User: A phenylalanine on a strand of this Pseudoalteromonas diguanylate cyclase sits in the middle of the site for a 65-residue minibinder. What surrounds it?

Target sequence: MHGSSRDKDKRQQKQASTSWLAILDIEHFKNINDQYGHICGDGVLLVLAQKMRHFFRSTDLIFRFGGEEFMIVFEPTDADSISNKMAEFIQLIRDTSFPFVENMTISAGLARISPYDFQIAVLESALLCKK

Starting binder: MERSLEELLEERREEARSGSNSREEAIKFIAAAALALEEAGLSREEVREFFRAIIRHLSGIELLN

Predicted complex (target, then binder):
């Protein structure tokens, strides 16, 4: 018997795995294509995707939908960690210089998903970048 | 929690077959599949390999990493 290390699990319930996801899109992306052409729009998408791949961890699953929407499924963690990480990413994008496009911003929403009810609980949009 | 992955995949295929490929349904499928695989004990690497194997069958969706 390893001493008295029968650590108790009173905290087991608090650590029940809860996954978070984020949905991101580029604000006014149609205007970028209309004003600068689709080659520029494609370049913006490429840069955004590369920033996501470098900023988020390899254990986070990153998906792209339909051209200008992105989804991240995060490893189970707490809400504060995800909120902080998304706010940091939004600021990074605001500070990124994109060719020809000034003041590029993204919108992001966070939602908690659980193993038992697959409902997406939308955290409020405090993570949205303001311009 | 015993919602099988096969049930989720079949549900998604039915929606695609009917021409109702809503963004919300794709999001629900990906989230539910990832959770189900984790509950089955797969590591994140194994979950990523699962999505890598099936993503080419999910029209309009790309796995970036």
């Amino acid at each position: 018997m390893h001493g008295s290390s029968r650590d108790k699990d009173k905290r087991q319930q608090k650590q029940a795995s809860t996954s978070w996801l984020a949905i991101l899109d580029i604000e006014h992306f149609k205007n970028i294509n209309d004003q600068y052409g689709h080659i520029c729009g494609d370049g913006v998408l490429l840069v955004l995707a590369q920033k996501m791949r470098h900023f988020f961890r390899s254990t986070d699953l990153i998906f792209r939908f339909g051209g200008e929407e992105f989804m991240i499924v995060f490893e189970p963690t707490d809400a504060d960690s995800i909120s902080n990480k998304m706010a940091e990413f939004i600021q990074l994008i605001r500070d990124t210089s994109f060719p020809f496009v000034e003041n590029m911003t993204i919108s992001a929403g966070l939602a908690r998903i659980s193993p038992y009810d697959f409902q997406i609980a939308v955290l409020e949009s405090a993570l949205l970048c303001k311009k | 929690m015993e919602r099988s992955l096969e049930e989720l995949l079949e549900e998604r295929r039915e929606e695609a077959r009917s021409g109702s490929n809503s963004r919300e349904e794709a999001i629900k499928f990906i989230a539910a599949a990832a959770l189900a695989l984790e509950e089955a004990g797969l590591s994140r690497e194994e979950v990523r390999e699962f999505f890598r194997a099936i993503i080419r069958h999910l029209s309009g969706i790309e796995l970036l990493n």

Model: That is target Phe63, which forms a hydrophobic patch with Leu61, Phe65 and Met71. The binder covers the patch with its second and third helices, while its tail pairs with the target strand. Every structure and binding effect here, however plausible, is computed rather than measured.

User: What if binder leucine 35 goes to arginine and alanine 40 to phenylalanine?

Model: Both lie in helix 2, where Leu35 rests against target Ile113 and Phe118 and Ala40 has no lasting target contact. The variant ranks worse and cannot be placed reliably. A charge may suit those nonpolar neighbours poorly, but either edit could be responsible.

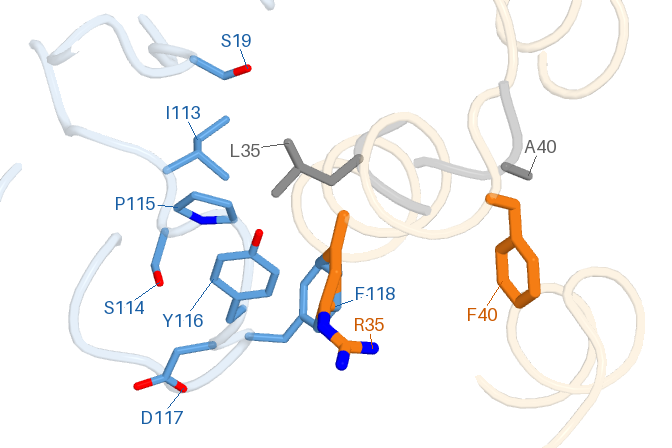
Leucine 35 to arginine and alanine 40 to phenylalanine, with old side chains gray, new ones orange and target residues, including Ile113 and Phe118, blue. In every panel, a dashed line is a polar contact in that particular model; the text counts only contacts that most of the models share.

User: And phenylalanine 29 to histidine with glutamate 38 to arginine?

Model: In helix 2, Phe29 makes no consistent target contact and Glu38 only grazes target Ser19 and Pro76. The predicted loss is large, and no dependable pose emerges. The contacts do not explain it; perhaps Phe29 supports the binder's own fold.

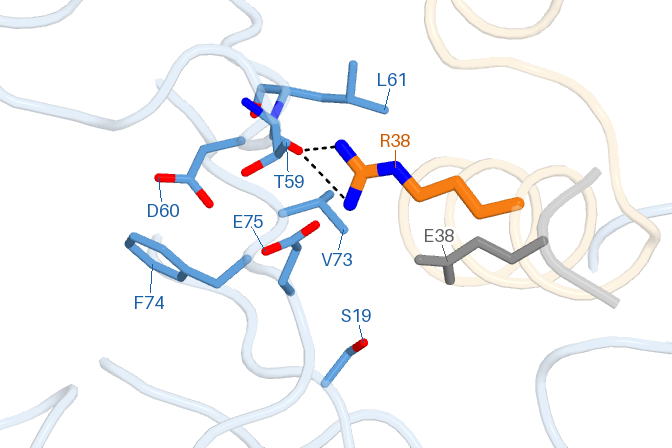
Glutamate 38 to arginine near target Ser19, Val73 and Phe74.

User: What about alanine 32 to valine and leucine 64 to alanine?

Model: Ala32 in helix 2 touches target Phe118. Leu64 in the tail nestles against target Ile62, Arg64 and Phe70, its backbone bonding to Arg53 and Ile62. This variant ranks far worse, with its placement uncertain. Shortening the leucine probably empties a pocket, though the pair cannot separate the two edits.

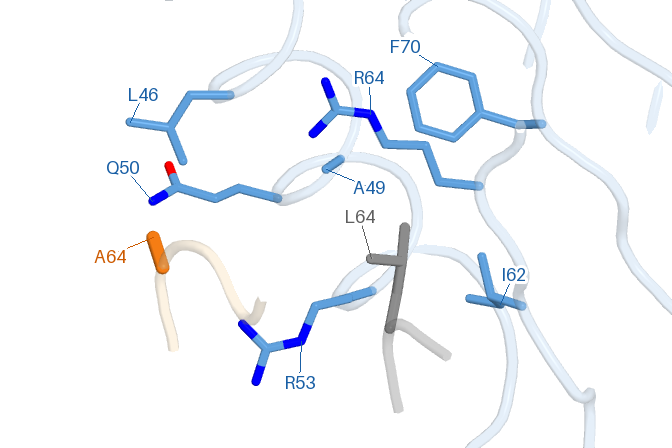
Leucine 64 to alanine, laid onto the earlier pose, beside target Ile62, Arg64 and Phe70.

User: How about leucine 35 to threonine and asparagine 65 to tryptophan?

Model: Leu35 meets target Ile113 and Phe118, and the terminal Asn65 hydrogen-bonds to the backbone of target Asp60 and Ile62. Predicted binding is greatly reduced, leaving no clear pose. Threonine offers less nonpolar surface, and tryptophan cannot copy an amide's hydrogen bonding, so both may contribute.

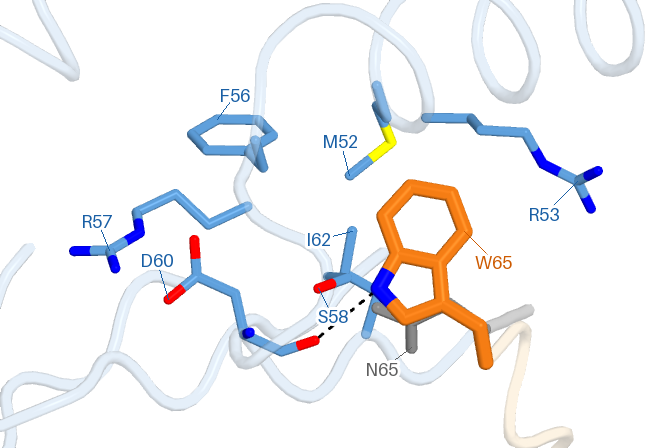
Asparagine 65 to tryptophan near target Arg53, Asp60 and Ile62.

User: And alanine 32 to glutamine with isoleucine 61 to valine?

Model: Ala32 touches target Phe118, while Ile61, on the binder's strand, lies against target Phe63 and Phe65. The variant ranks better and becomes the working design, the base for further edits. The pose shifts: Val61 keeps both aromatic partners, and Gln32 has no regular contact in this model. The binder may settle more comfortably, but neither edit can take the credit alone.

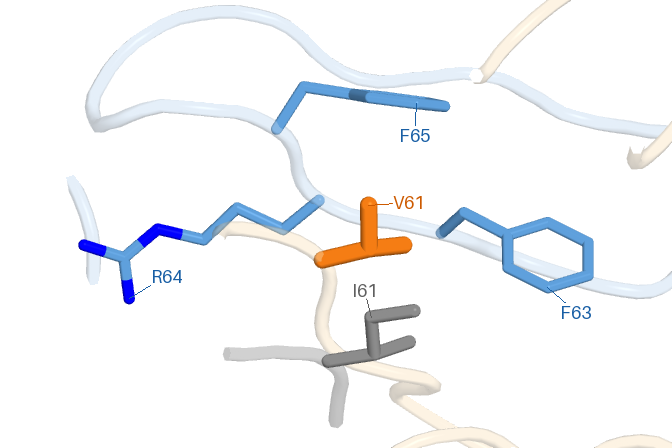
Isoleucine 61 to valine beside target Phe63, Arg64 and Phe65.

User: What does alanine 26 to lysine do?

Model: Ala26 in helix 2 contacts target Phe65. The modelled interaction gets stronger, so the edit is kept. Lys26 still meets Phe65, and binder Lys28 picks up target Ile120. Lysine's long hydrocarbon stem plausibly covers more of the ring while its charge stays in water.

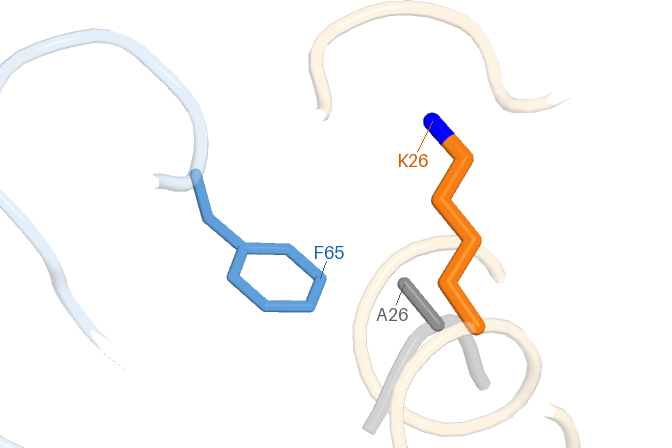
Alanine 26 to lysine beside target Phe65.

User: And serine 20 to proline with leucine 63 to methionine?

Model: Ser20 sits in a loop with no persistent target contact; binder Leu63, on the strand, leans on target Phe63. There is a predicted gain, and both edits join the working design. Met63 keeps that contact, Pro20 adds none, and binder Lys28 loses target Ile120. The contacts leave the gain unexplained, although proline might stiffen the loop or flexible methionine fit the ring better.

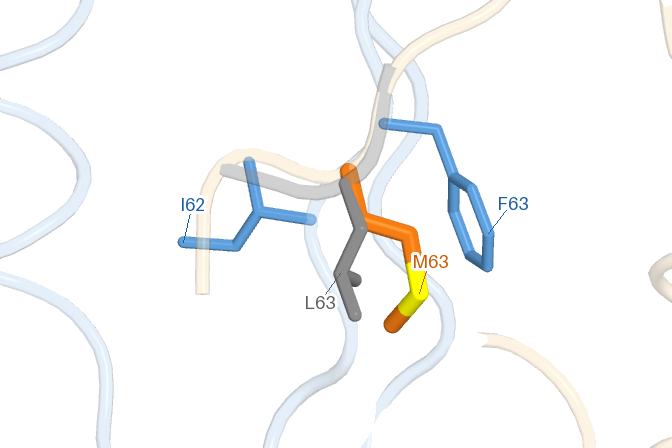
Leucine 63 to methionine beside target Ile62 and Phe63.

User: What about phenylalanine 51 to methionine and methionine 63 to phenylalanine?

Model: Phe51 in helix 3 covers target Leu61 and Phe63, and Met63 also touches that ring. The swap ranks far worse. Met51 only brushes target Leu61, although the new phenylalanine reaches both target residues. Other contacts rearrange, with some gained but helix 2 losing links to target Phe65, Met71 and Phe118. A ring on the strand apparently cannot stand in for one on the helix.

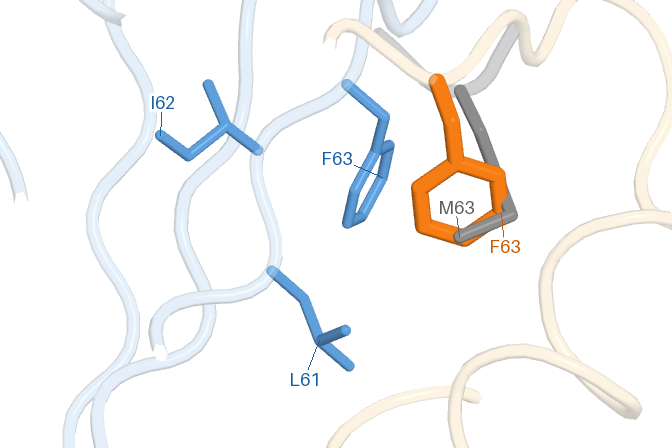
Methionine 63 to phenylalanine beside target Leu61, Ile62 and Phe63.

User: How does isoleucine 30 to valine fare?

Model: From helix 2, Ile30 reaches target Phe63, Phe65 and Met71. The edit is expected to hurt. Val30 holds Phe63 and Met71 but loses Phe65, suggesting that a side chain one carbon smaller fills this patch less well.

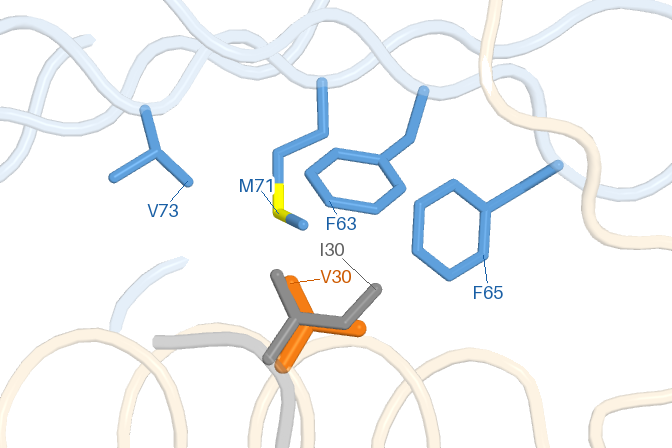
Isoleucine 30 to valine among target Phe63, Phe65, Met71 and Val73.

User: And alanine 31 to methionine with alanine 34 to glycine?

Model: In helix 2, Ala31 contacts target Ile113 and Phe118, and Ala34 skims target Val73. The modelled interaction gets weaker. Met31 adds target Leu21 and Val122, but Gly34 has no stable contact, and other binder residues lose contacts with target Phe65, Ile23 and Pro76. Methionine may wedge the helix aside, or glycine may loosen it.

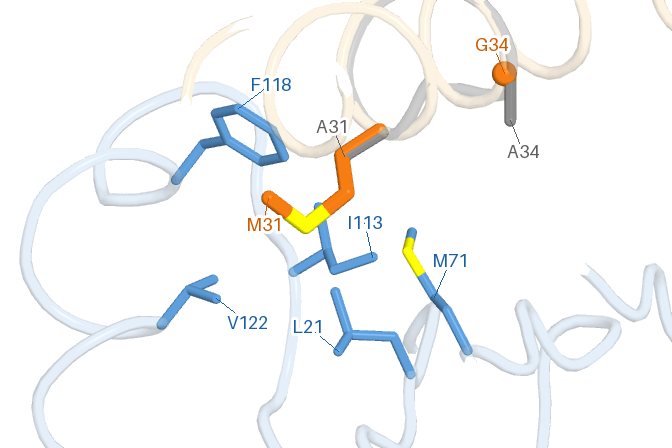
Alanine 31 to methionine and alanine 34 to glycine, with the old binder laid onto the new pose, near target Leu21, Ile113, Phe118 and Val122.

User: What about leucine 35 to arginine with phenylalanine 51 to methionine?

Model: Leu35 now lies along target Ile113, Ser114 and Pro115, and Phe51 spans target Leu61 and Phe63. Predicted binding is reduced. Arg35 trades its packing for a hydrogen bond to target Ser19, Met51 retains only Phe63, and binder Arg44 lets go of target Leu61 and Val73. The new bond probably fails to repay the lost packing.

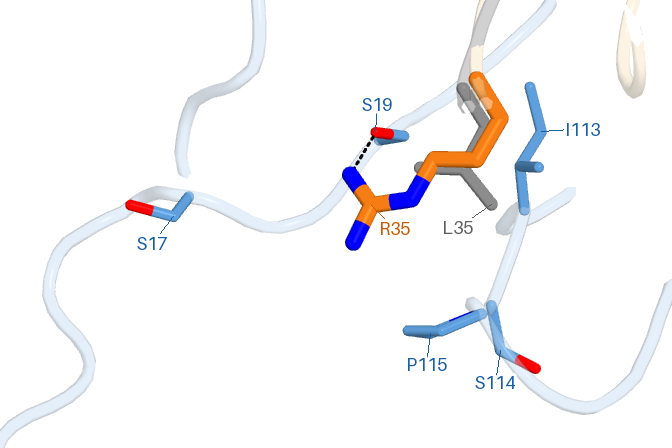
Leucine 35 to arginine near target Ser19, Ile113 and Pro115.

User: And leucine 64 to alanine by itself?

Model: Leu64 sits among target Ala49, Ile62, Arg64 and Phe70, pairing its backbone with Ile62. This edit alone brings a large predicted loss, and the binder has no trustworthy placement. Alanine can make the same backbone bonds, so the leucine side chain likely anchors the tail.

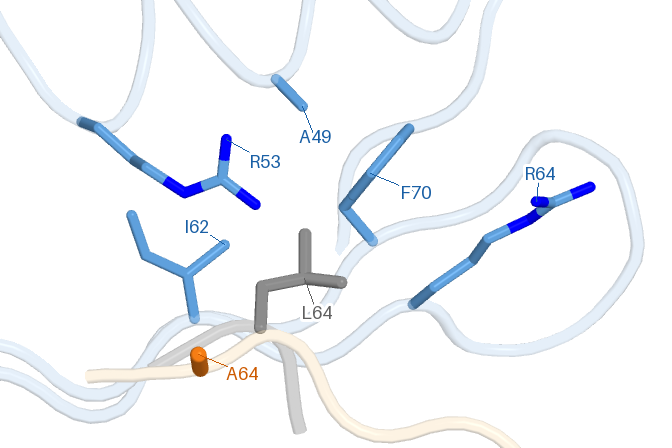
Leucine 64 to alanine among target Ala49, Ile62, Arg64 and Phe70.

User: How about glutamate 14 to leucine with phenylalanine 51 to methionine?

Model: Glu14 in helix 1 has no sustained target contact, whereas Phe51 covers target Leu61 and Phe63. The variant ranks worse. Leu14 stays out of the interface, Met51 merely grazes both partners, and binder Arg44 again loses target Leu61 and Val73. Losing the broad ring is the likely cause, though that edit never appears alone.

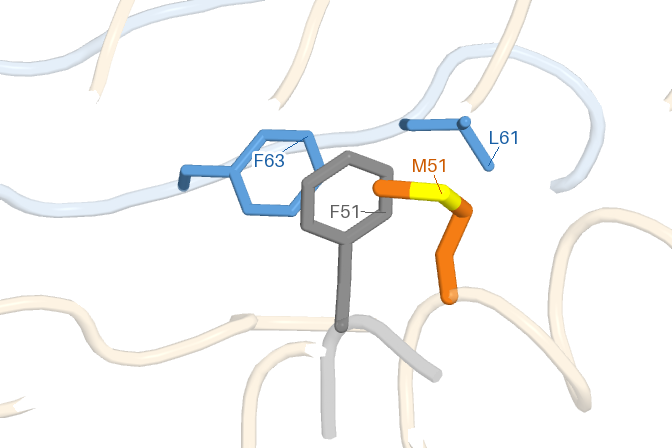
Phenylalanine 51 to methionine, with the old binder laid onto the new pose, beside target Leu61 and Phe63.

User: What does glutamate 62 to asparagine do?

Model: Glu62, on the binder's strand, engages target Arg64 through backbone pairing, packing and a salt bridge. The modelled interaction gets much weaker, with no convincing pose. Shorter and uncharged, asparagine cannot form the salt bridge, which may help hold the strands in register.

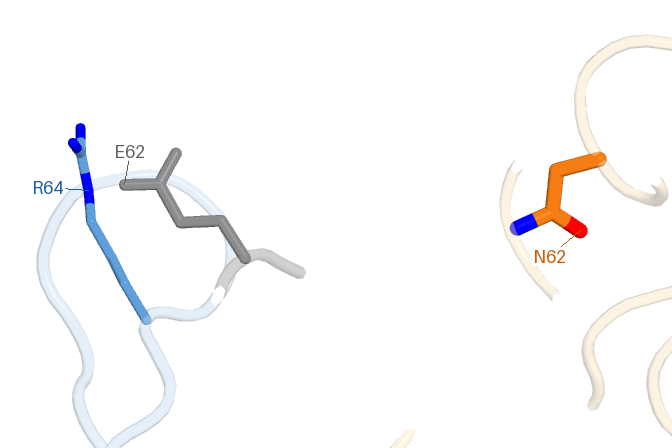
Glutamate 62 to asparagine, laid onto the earlier pose, beside target Arg64.

User: And glutamate 38 to arginine with arginine 44 to asparagine?

Model: Glu38 now touches target Pro76. Arg44 in helix 3 bonds to the backbone of target Thr59 and Val73 and lies against Thr59, Leu61 and Glu75. Predicted binding is essentially unchanged, and the working design stays. Arg38 keeps Pro76 and bonds to the backbone of target Phe74, while Asn44 touches Thr59 and bonds to Glu75. The new hydrogen bonds may offset the lost ones.

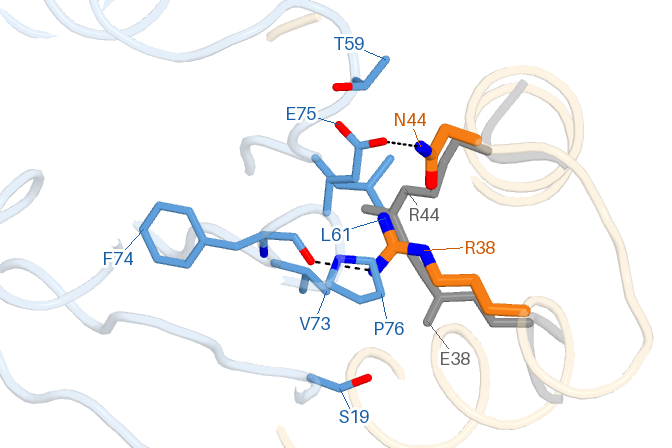
Arginine 44 to asparagine and glutamate 38 to arginine near target Thr59, Phe74, Glu75 and Pro76.

User: What about glycine 60 to proline?

Model: Gly60, just before the binder's strand, shares a backbone hydrogen bond with target Gly66. The edit is expected to hurt badly, and the pose becomes uncertain. Proline lacks an amide hydrogen and restricts the backbone, either of which could disrupt the pairing.

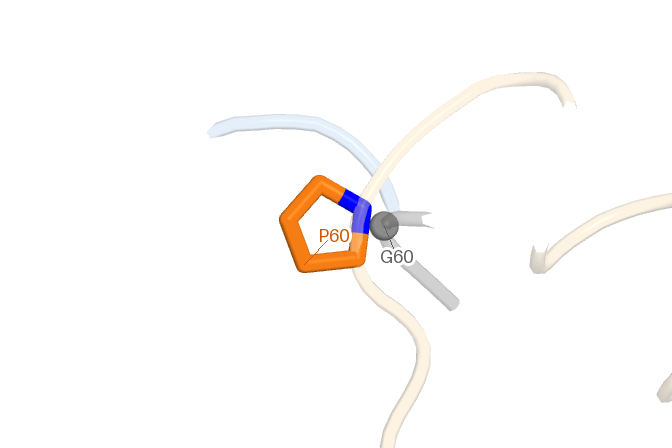
Glycine 60 to proline, with no target residue close enough to draw.

User: And isoleucine 30 to threonine?

Model: Ile30 sits against target Phe63, Phe65 and Met71. The predicted loss is large. Thr30 touches the same residues, so the contacts alone do not explain it. Burying a hydroxyl among nonpolar side chains probably costs its hydrogen bonds to water without replacing them.

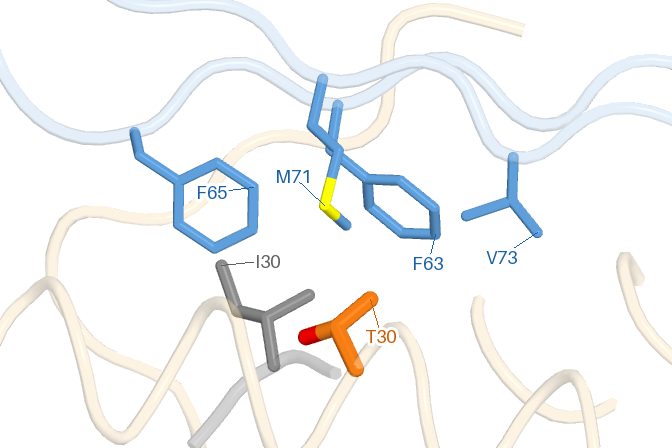
Isoleucine 30 to threonine among target Phe63, Phe65, Met71 and Val73.

User: How about arginine 23 to tyrosine with isoleucine 27 to alanine?

Model: In helix 2, Arg23 forms a salt bridge with target Glu69, and Ile27 contacts target Ile23, Phe65 and Met71. The variant ranks far worse. Tyr23 meets Phe65 instead of Glu69, and Ala27 no longer reaches Ile23. Both the lost charge pair and the thinner packing could matter.

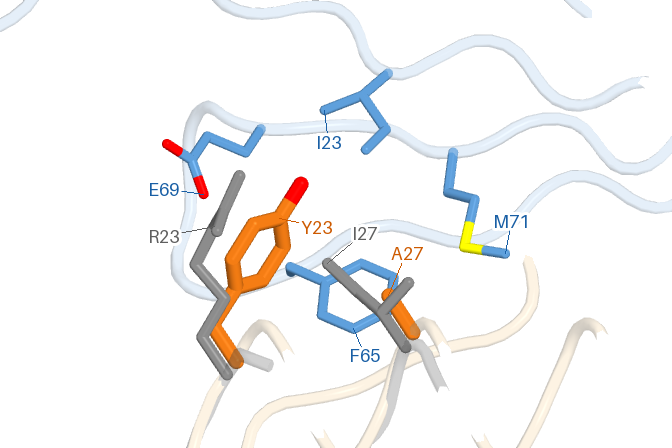
Arginine 23 to tyrosine and isoleucine 27 to alanine near target Ile23, Phe65, Glu69 and Met71.

User: Which design comes out best, and what does this target want from a binder?

Model: The best is the working design, which ranks far better than the start. It carries serine 20 to proline, alanine 26 to lysine, alanine 32 to glutamine, isoleucine 61 to valine and leucine 63 to methionine. Its interface is confidently predicted, and in this model Gln32 does touch target Phe118.

Final binder: MERSLEELLEERREEARSGPNSREEKIKFIAQAALALEEAGLSREEVREFFRAIIRHLSGVEMLN

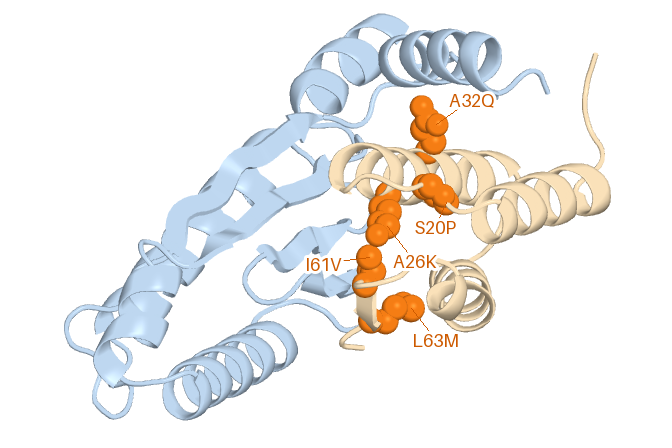
The whole final complex, with the target pale blue, the binder pale orange and side chains that differ from the start as orange spheres.

The predictions favor close nonpolar cover over target Leu61, Phe63, Phe65 and Met71. On the binder, that means isoleucine at 30, probably isoleucine at 27 and an aromatic ring at 51, and a long side chain such as lysine at 26. Valine at 61 and methionine at 63 fit alongside them.

They also favor a tail paired with the target strand, with glycine at binder position 60, glutamate at 62 facing target Arg64, and leucine at 64 filling the pocket by target Ile62 and Phe70. Binder Arg23, Leu35 and Asn65 seem worth keeping, though that evidence comes from paired edits, while positions 38 and 44 tolerate at least one other polar combination.

The changes to avoid, by these predictions, are a smaller or polar residue at binder position 30, proline at 60, loss of the charge at 62 and a shortened side chain at 64. New contacts deserve caution whenever they come at the expense of packing on the central patch.